# Reading the interface of a minibinder for a DUF2922 protein

The surface this binder covers spans strands, one face of a helix and neighbouring loops on a DUF2922 domain-containing protein from Selenomonadales. The binder is a helical miniprotein of 86 residues. Every structure and outcome here reflects a computed view of the interface rather than a laboratory measurement.

Target sequence: MAKTLEMVFKTEADKELSISLAEPRDNLTRSEVESVMNQLIAKNAIASTNGKLAAVADVKIRTTDKTSLL

Starting binder: SRRQAAAFMLLFKQFMDMGGAEHLRKNFDEVFEGFSLILVNVYGPEFRDFVKKAKKKMRKAMEKGELSDEEIMEKFEEIMEELANQ

Each variant is made from, and compared with, the baseline, meaning the best design so far. Mutations carry forward only when a variant becomes the baseline. Residues belong to the binder unless marked as the target's.

## p.Leu11Pro and p.Ile38Tyr

Q: Should I expect p.Leu11Pro with p.Ile38Tyr to boost binding?

A: No, expect a decline. In helix 3, Tyr38 keeps isoleucine's contacts with target Leu21 and Leu40 and adds target Met7 and Ile19, but Gln14, Met18 and His23 each lose some packing. Pro11 rests against target Leu21, which leucine only grazes. Proline may distort helix 1, or tyrosine may crowd the interface.

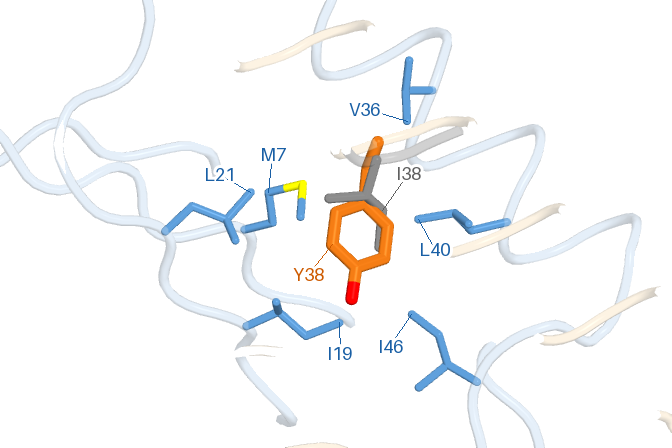
Close-up of p.Ile38Tyr, with the old side chain gray, the new one orange, and target residues including Met7, Ile19, Leu21 and Leu40 blue. Each close-up shows one of several predicted models, with close polar atoms joined by dashes; the text counts only contacts that most of the models share.

## p.Glu30Ala and p.Glu33Arg

Q: Say we introduce p.Glu30Ala and p.Glu33Arg. Gain, loss, or no real change in predicted binding?

A: No real change. Position 30 skims the target either way, while Arg33 largely gives up glutamate's packing against target Lys43. Neither helix 3 glutamate seems essential.

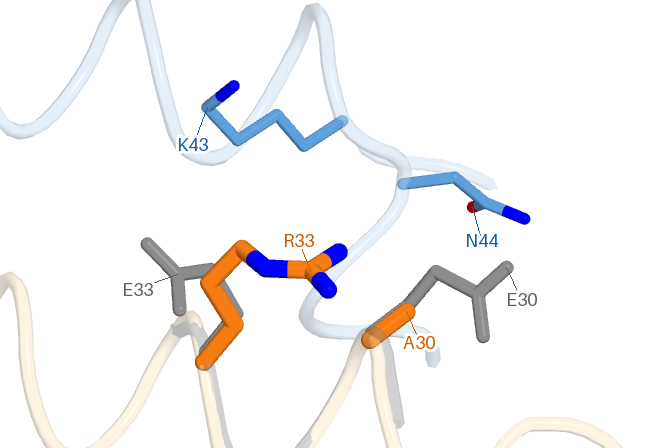
p.Glu30Ala and p.Glu33Arg with target Lys43 and Asn44.

## p.Val42Ile and p.Tyr43Phe

Q: Do p.Val42Ile and p.Tyr43Phe undermine the baseline's modelled binding?

A: No, the variant keeps pace. In helix 3, Ile42 preserves valine's packing against target Leu5, Leu21, Pro24 and Leu28, and its backbone hydrogen bond with target Arg25. Lacking a hydroxyl, Phe43 loses the hydrogen bond to target Ala22's backbone but still lies against target Pro24, so the ring may be enough.

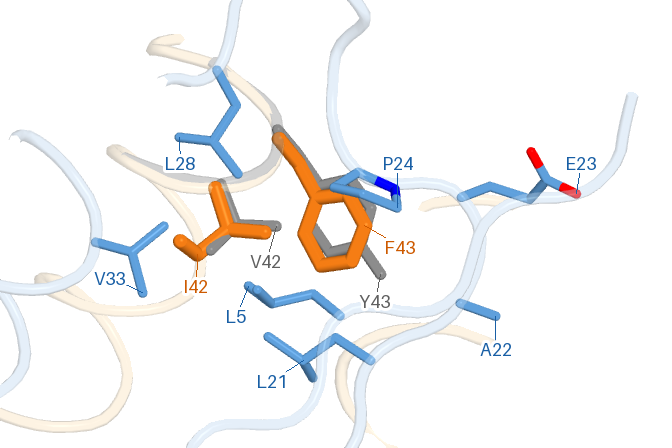
p.Val42Ile and p.Tyr43Phe with target Leu5, Leu21, Ala22, Pro24 and Leu28.

## p.Ile38Val and p.Asn41Asp

Q: Would you tell me whether p.Ile38Val with p.Asn41Asp is predicted to improve on the baseline?

A: No, they are roughly equal. Val38 keeps target Leu40 and trades target Leu21 for target Val36. Nearby, Asp41 retains the backbone hydrogen bond to target Arg25 and adds packing with target Glu32, while Leu37 loses target Gln39. These small exchanges may balance out.

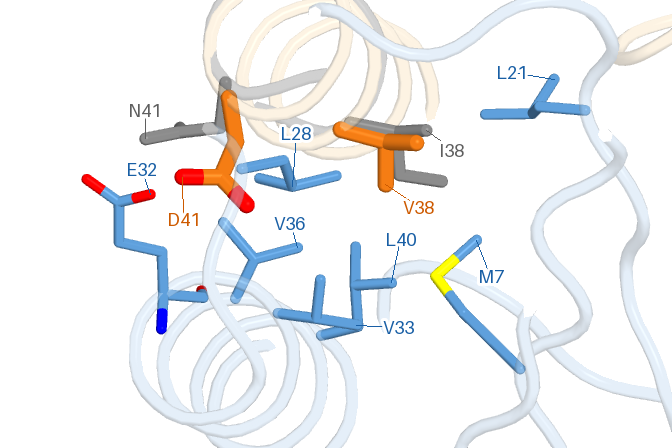
p.Ile38Val and p.Asn41Asp with target Leu21, Glu32, Val36 and Leu40.

## p.Leu37Ile and p.Ile38Gly

Q: Should I expect stronger binding from p.Leu37Ile plus p.Ile38Gly?

A: No, a decline is predicted. Ile37 shifts from target Gln39 to target Val36 and Lys43, and Gly38 gives up the packing against target Leu21 and Leu40. Glycine is the likelier cause, since it leaves hydrophobic surface uncovered and tends to destabilize helices.

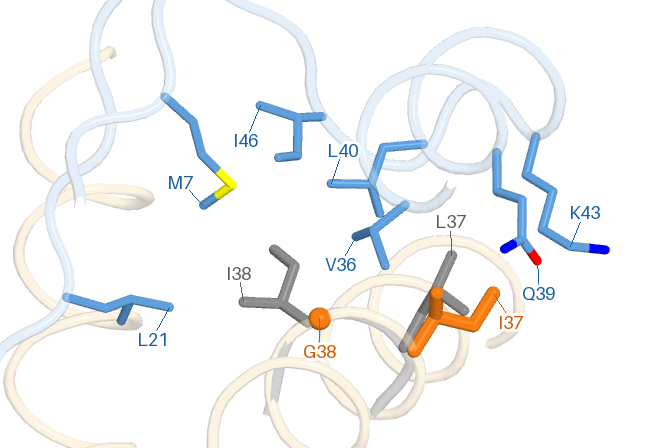
p.Leu37Ile and p.Ile38Gly with target Leu21, Val36, Gln39, Leu40 and Lys43.

## p.Glu30Gln and p.Val42Ile

Q: Suppose we make p.Glu30Gln and p.Val42Ile. Does computed binding rise, fall or hold?

A: It holds. Gln30 stays at the fringe, as glutamate does, and Ile42 again reproduces valine's contacts. That hydrophobic pocket apparently accepts an extra carbon without rewarding it.

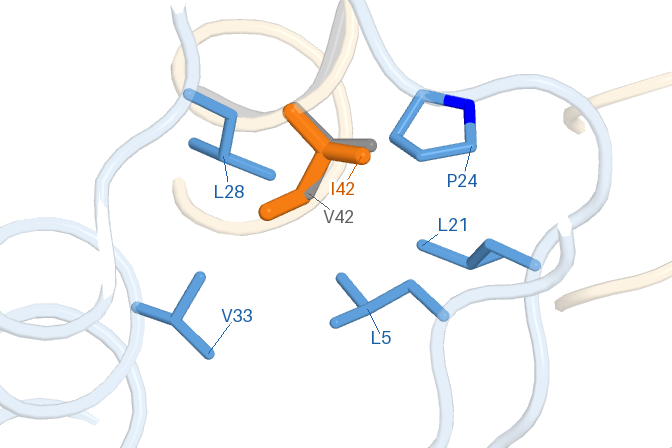
p.Val42Ile with target Leu5, Leu21, Pro24 and Leu28.

## p.Phe15Thr and p.Ser36Thr

Q: Do p.Phe15Thr and p.Ser36Thr undermine what the baseline is predicted to do well?

A: No, they build on it, and this variant becomes the baseline. Phe15 in helix 1 only brushes target Ala45 and Ile46, and Thr15 makes no lasting contact. Nor does position 36 in helix 3, before or after. Met18 exchanges target Ser48 for target Ile19, and His23 loses target Ile46. These shifts do not clearly explain the gain, and neither mutation can be credited alone.

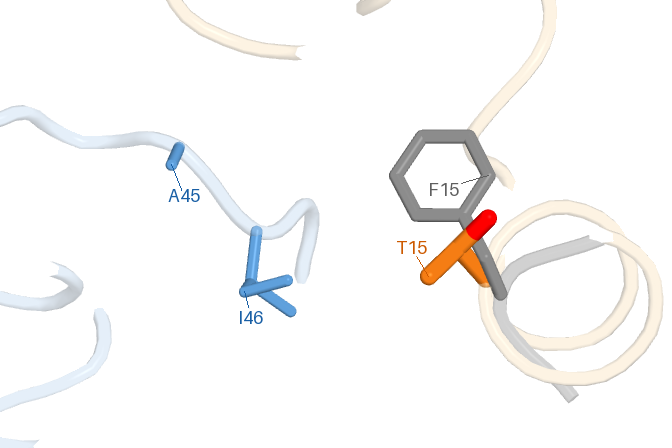
p.Phe15Thr with target Ala45 and Ile46.

## p.Leu37Ile

Q: Could you say whether p.Leu37Ile alone is a predicted improvement?

A: No, it is roughly equal. Ile37 keeps leucine's packing against target Gln39 and Lys43 and adds target Val36, while Glu33 loses the salt bridge it makes with target Lys43 in this baseline. This tolerance points to glycine as the problem in the earlier pairing.

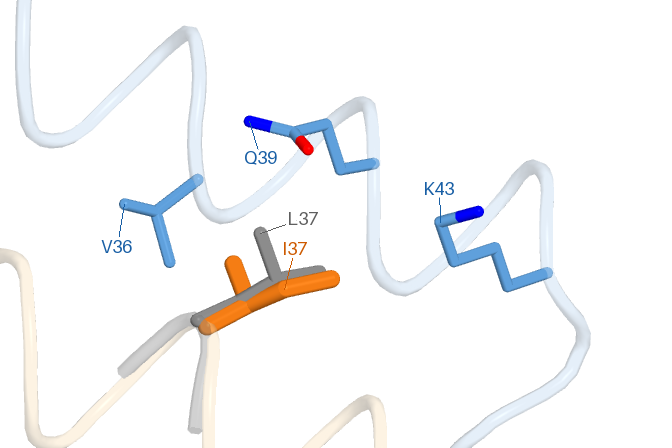
p.Leu37Ile with target Val36, Gln39 and Lys43.

## p.Thr15Lys and p.Leu37Arg

Q: Should I expect a binding boost from p.Thr15Lys with p.Leu37Arg?

A: No, expect a drop. Lys15 hardly reaches target Ile46. Unlike leucine, Arg37 hydrogen-bonds to target Gln39, but it also brings positive charge near target Lys43. The Glu33 salt bridge disappears, along with some packing by His23 and Ile38. Charge repulsion is a plausible cause.

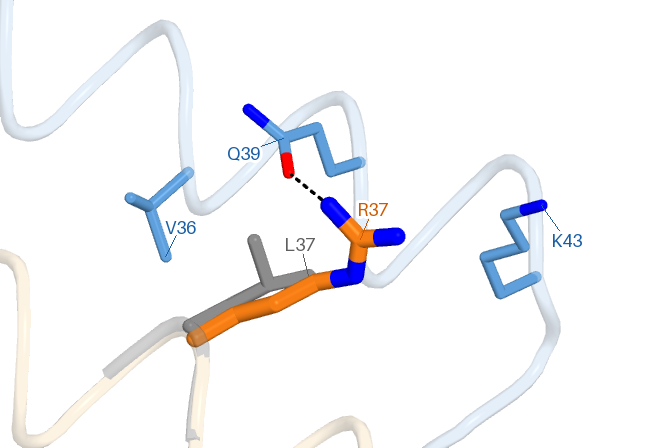
p.Leu37Arg with target Val36, Gln39 and Lys43.

## p.Met18Phe and p.Lys26Glu

Q: Say we add p.Met18Phe and p.Lys26Glu. Gain, loss, or no real change in modelled binding?

A: No real change. In the loop after helix 1, Phe18 keeps methionine's contact with target Leu17 but not target Ile19, and Ile38 loses target Leu21. Position 26 in helix 2 has no stable contact either way. The lost packing seems dispensable here.

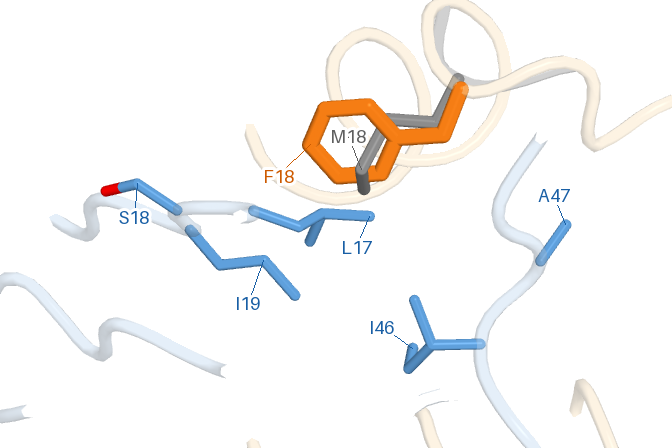
p.Met18Phe with target Leu17 and Ile19.

## p.Ile38Phe and p.Tyr43His

Q: Do p.Ile38Phe and p.Tyr43His undermine the baseline's predicted binding?

A: Yes, they do. Phe38 keeps isoleucine's partners and also reaches target Phe9, Ile19, Val36 and Ile46. His43 loses tyrosine's packing against target Leu21, Ala22 and Pro24, and its hydrogen bond moves to target Glu23's backbone. That lost packing, crowding at position 38, or both may outweigh the added contacts.

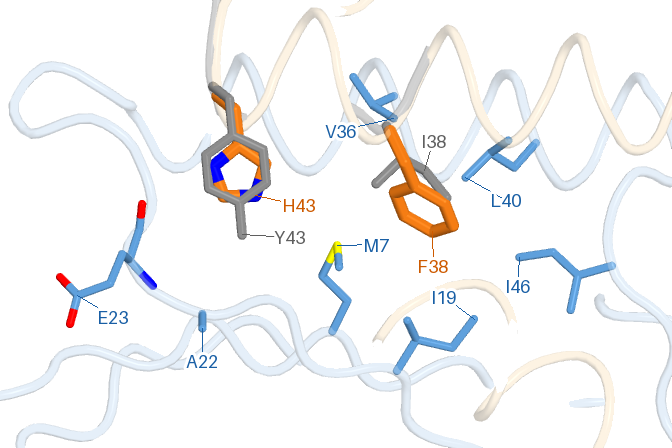
p.Ile38Phe and p.Tyr43His with target Met7, Ile19, Ala22, Glu23 and Leu40.

## p.Gly34Ser and p.Leu37Lys

Q: Would you let me know whether p.Gly34Ser with p.Leu37Lys is predicted to beat the baseline?

A: No, it is a step backward. Ser34 in helix 3, like glycine, only grazes target Leu40 and Ala45. Lys37 echoes arginine: it hydrogen-bonds to target Gln39 and sits near target Lys43, and the Glu33 salt bridge is lost. The repetition strengthens the case for repulsion.

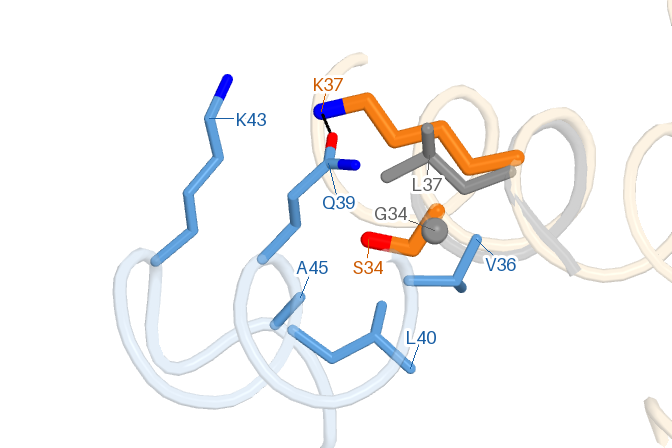
p.Gly34Ser and p.Leu37Lys with target Gln39, Leu40, Lys43 and Ala45.

## p.Leu11Phe and p.His23Asn

Q: Should I expect p.Leu11Phe and p.His23Asn to strengthen binding?

A: No, expect it to weaken. Phe11 settles against target Ile19 and Leu21, which leucine scarcely reaches. In helix 2, Asn23 keeps histidine's hydrogen bond to target Asn44's backbone but stops packing against that residue. Either the lost ring or the added bulk at position 11 could be responsible.

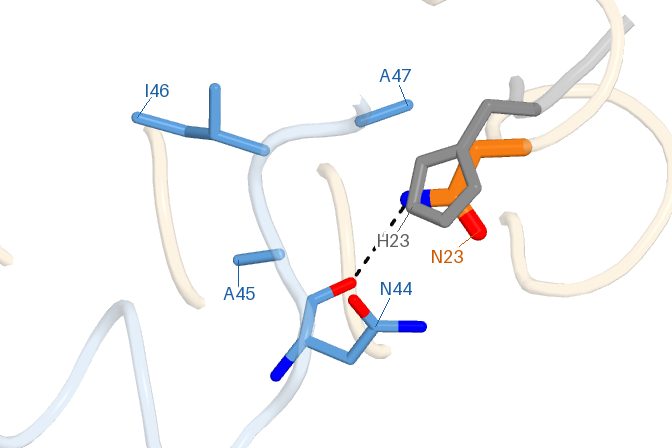
p.His23Asn with target Asn44 and Ala47.

## p.Met18Asn and p.Leu37Glu

Q: Suppose the binder carries p.Met18Asn and p.Leu37Glu. Is the prediction a gain, a loss or neither?

A: Neither. Asn18 keeps target Leu17 but loses target Ile19. Glu37 retains only glancing contact with target Gln39 and Lys43, while Asn41 gains a hydrogen bond to target Glu32's backbone. Tolerance of glutamate suggests that the sign of a charge at position 37 matters more than close packing.

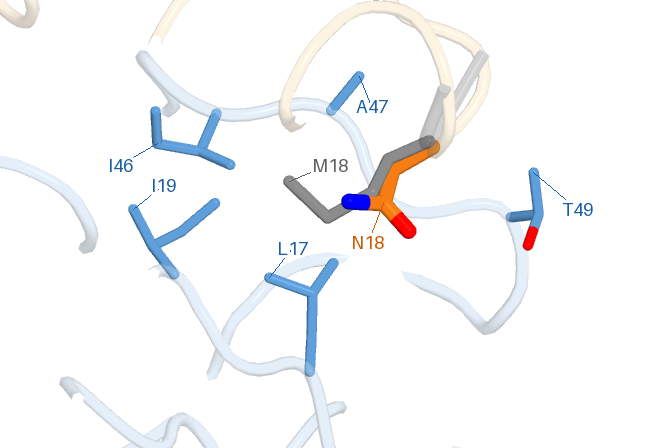
p.Met18Asn with target Leu17 and Ile19.

## p.Glu33Lys and p.Val42Glu

Q: Do p.Glu33Lys and p.Val42Glu undercut the baseline's computed binding?

A: Yes, they undercut it. Lys33 loses the salt bridge to target Lys43. Glu42 keeps the backbone hydrogen bond but loses target Pro24 and Leu28, and Tyr43 also parts from that proline. Since arginine is tolerated at position 33 in an earlier variant, placing a charge in the hydrophobic pocket is the likelier cause.

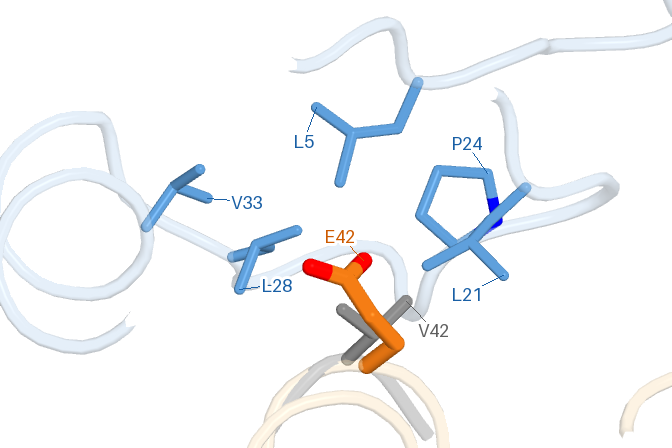
p.Val42Glu with target Leu5, Leu21, Pro24 and Leu28.

## p.Gln14Asn and p.Leu37Tyr

Q: Could you tell me whether p.Gln14Asn with p.Leu37Tyr is a predicted improvement?

A: No, it is a step back. Gln14 in helix 1 lies against target Ile19 and Ser20 and hydrogen-bonds to the serine's backbone, whereas the shorter Asn14 barely reaches it. Tyr37 keeps leucine's partners, so lost reach at position 14 is the more plausible explanation.

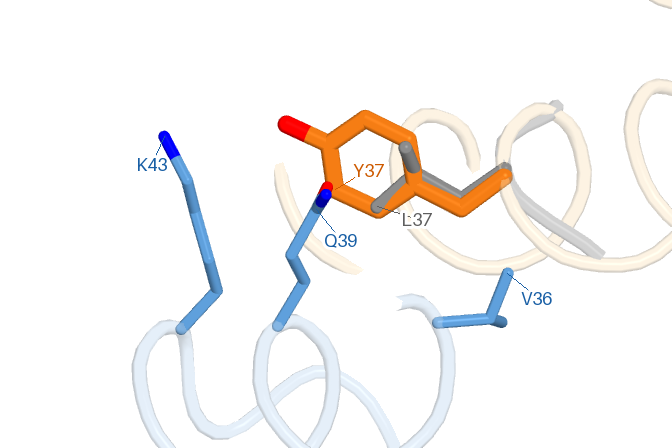
p.Leu37Tyr with target Val36, Gln39 and Lys43.

## p.Gln4Leu

Q: Should I expect p.Gln4Leu to boost binding?

A: Yes, a boost is predicted, and this variant becomes the baseline. Neither glutamine nor leucine at this helix 1 position holds a contact with the target, so the contacts offer no explanation. An effect on the binder's own fold is possible.

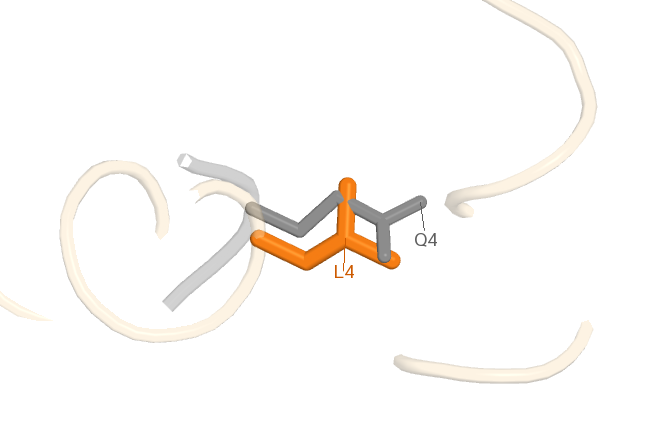
p.Gln4Leu, with no target residue near enough to draw.

## p.Met18Pro and p.Glu66Arg

Q: Say we introduce p.Met18Pro and p.Glu66Arg. Gain, loss, or no real change in predicted binding?

A: Gain, and both carry forward. Pro18 rests against target Thr49 in place of methionine's partners, target Leu17 and Ile19, while Glu33 loses its packing against target Lys43. Loop position 66 has no consistent target contact before or after. Proline may usefully stiffen its loop, but neither mutation is tested alone.

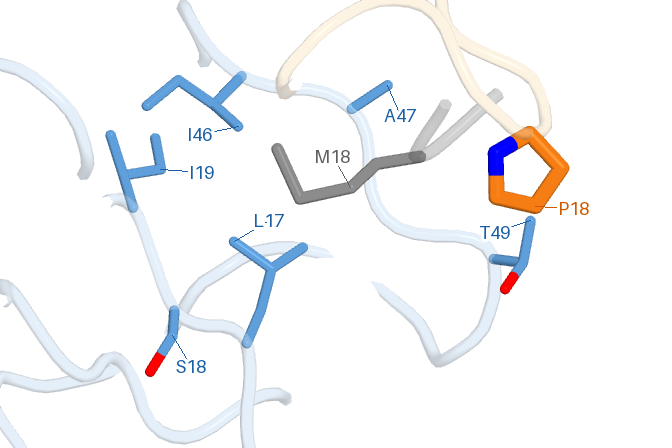
p.Met18Pro with target Leu17, Ile19 and Thr49.

## The resulting design

The best design combines p.Gln4Leu, p.Phe15Thr, p.Met18Pro, p.Ser36Thr and p.Glu66Arg. It is predicted to be far better than the start, and its interface is modelled with confidence.

Final binder: SRRLAAAFMLLFKQTMDPGGAEHLRKNFDEVFEGFTLILVNVYGPEFRDFVKKAKKKMRKAMEKGRLSDEEIMEKFEEIMEELANQ

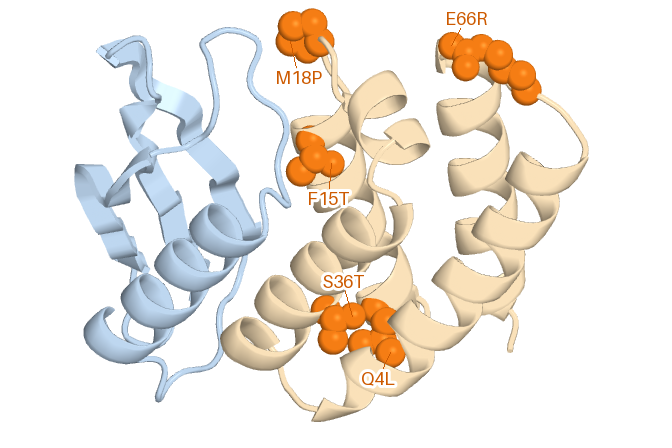
The whole final complex, with the target pale blue, the binder pale orange and side chains that differ from the start as orange spheres.

## What this target wants from a binder

Helix 3 carries much of the modelled interface. The predictions favor valine or isoleucine at position 38, beside target Leu40, and at position 42, among target Leu5, Leu21, Pro24 and Leu28. Position 43 suits tyrosine or phenylalanine against target Pro24, while positions 41 and 42 supply backbone hydrogen bonds to target Arg25. Position 37 accepts leucine, isoleucine or glutamate, and positions 30 and 33 appear flexible.

Elsewhere, the predictions favor keeping Gln14 and His23, which combine packing with hydrogen bonds to the target's backbone. They also favor Leu4, Thr15 with Thr36, and Pro18 with Arg66, although of these only Pro18 packs against the target.

The apparent things to avoid, all inferred from paired mutations, are positive charge at position 37 near target Lys43, glutamate at 42, glycine or large rings at 38, histidine at 43, smaller side chains at 14 and 23, and proline or phenylalanine at 11.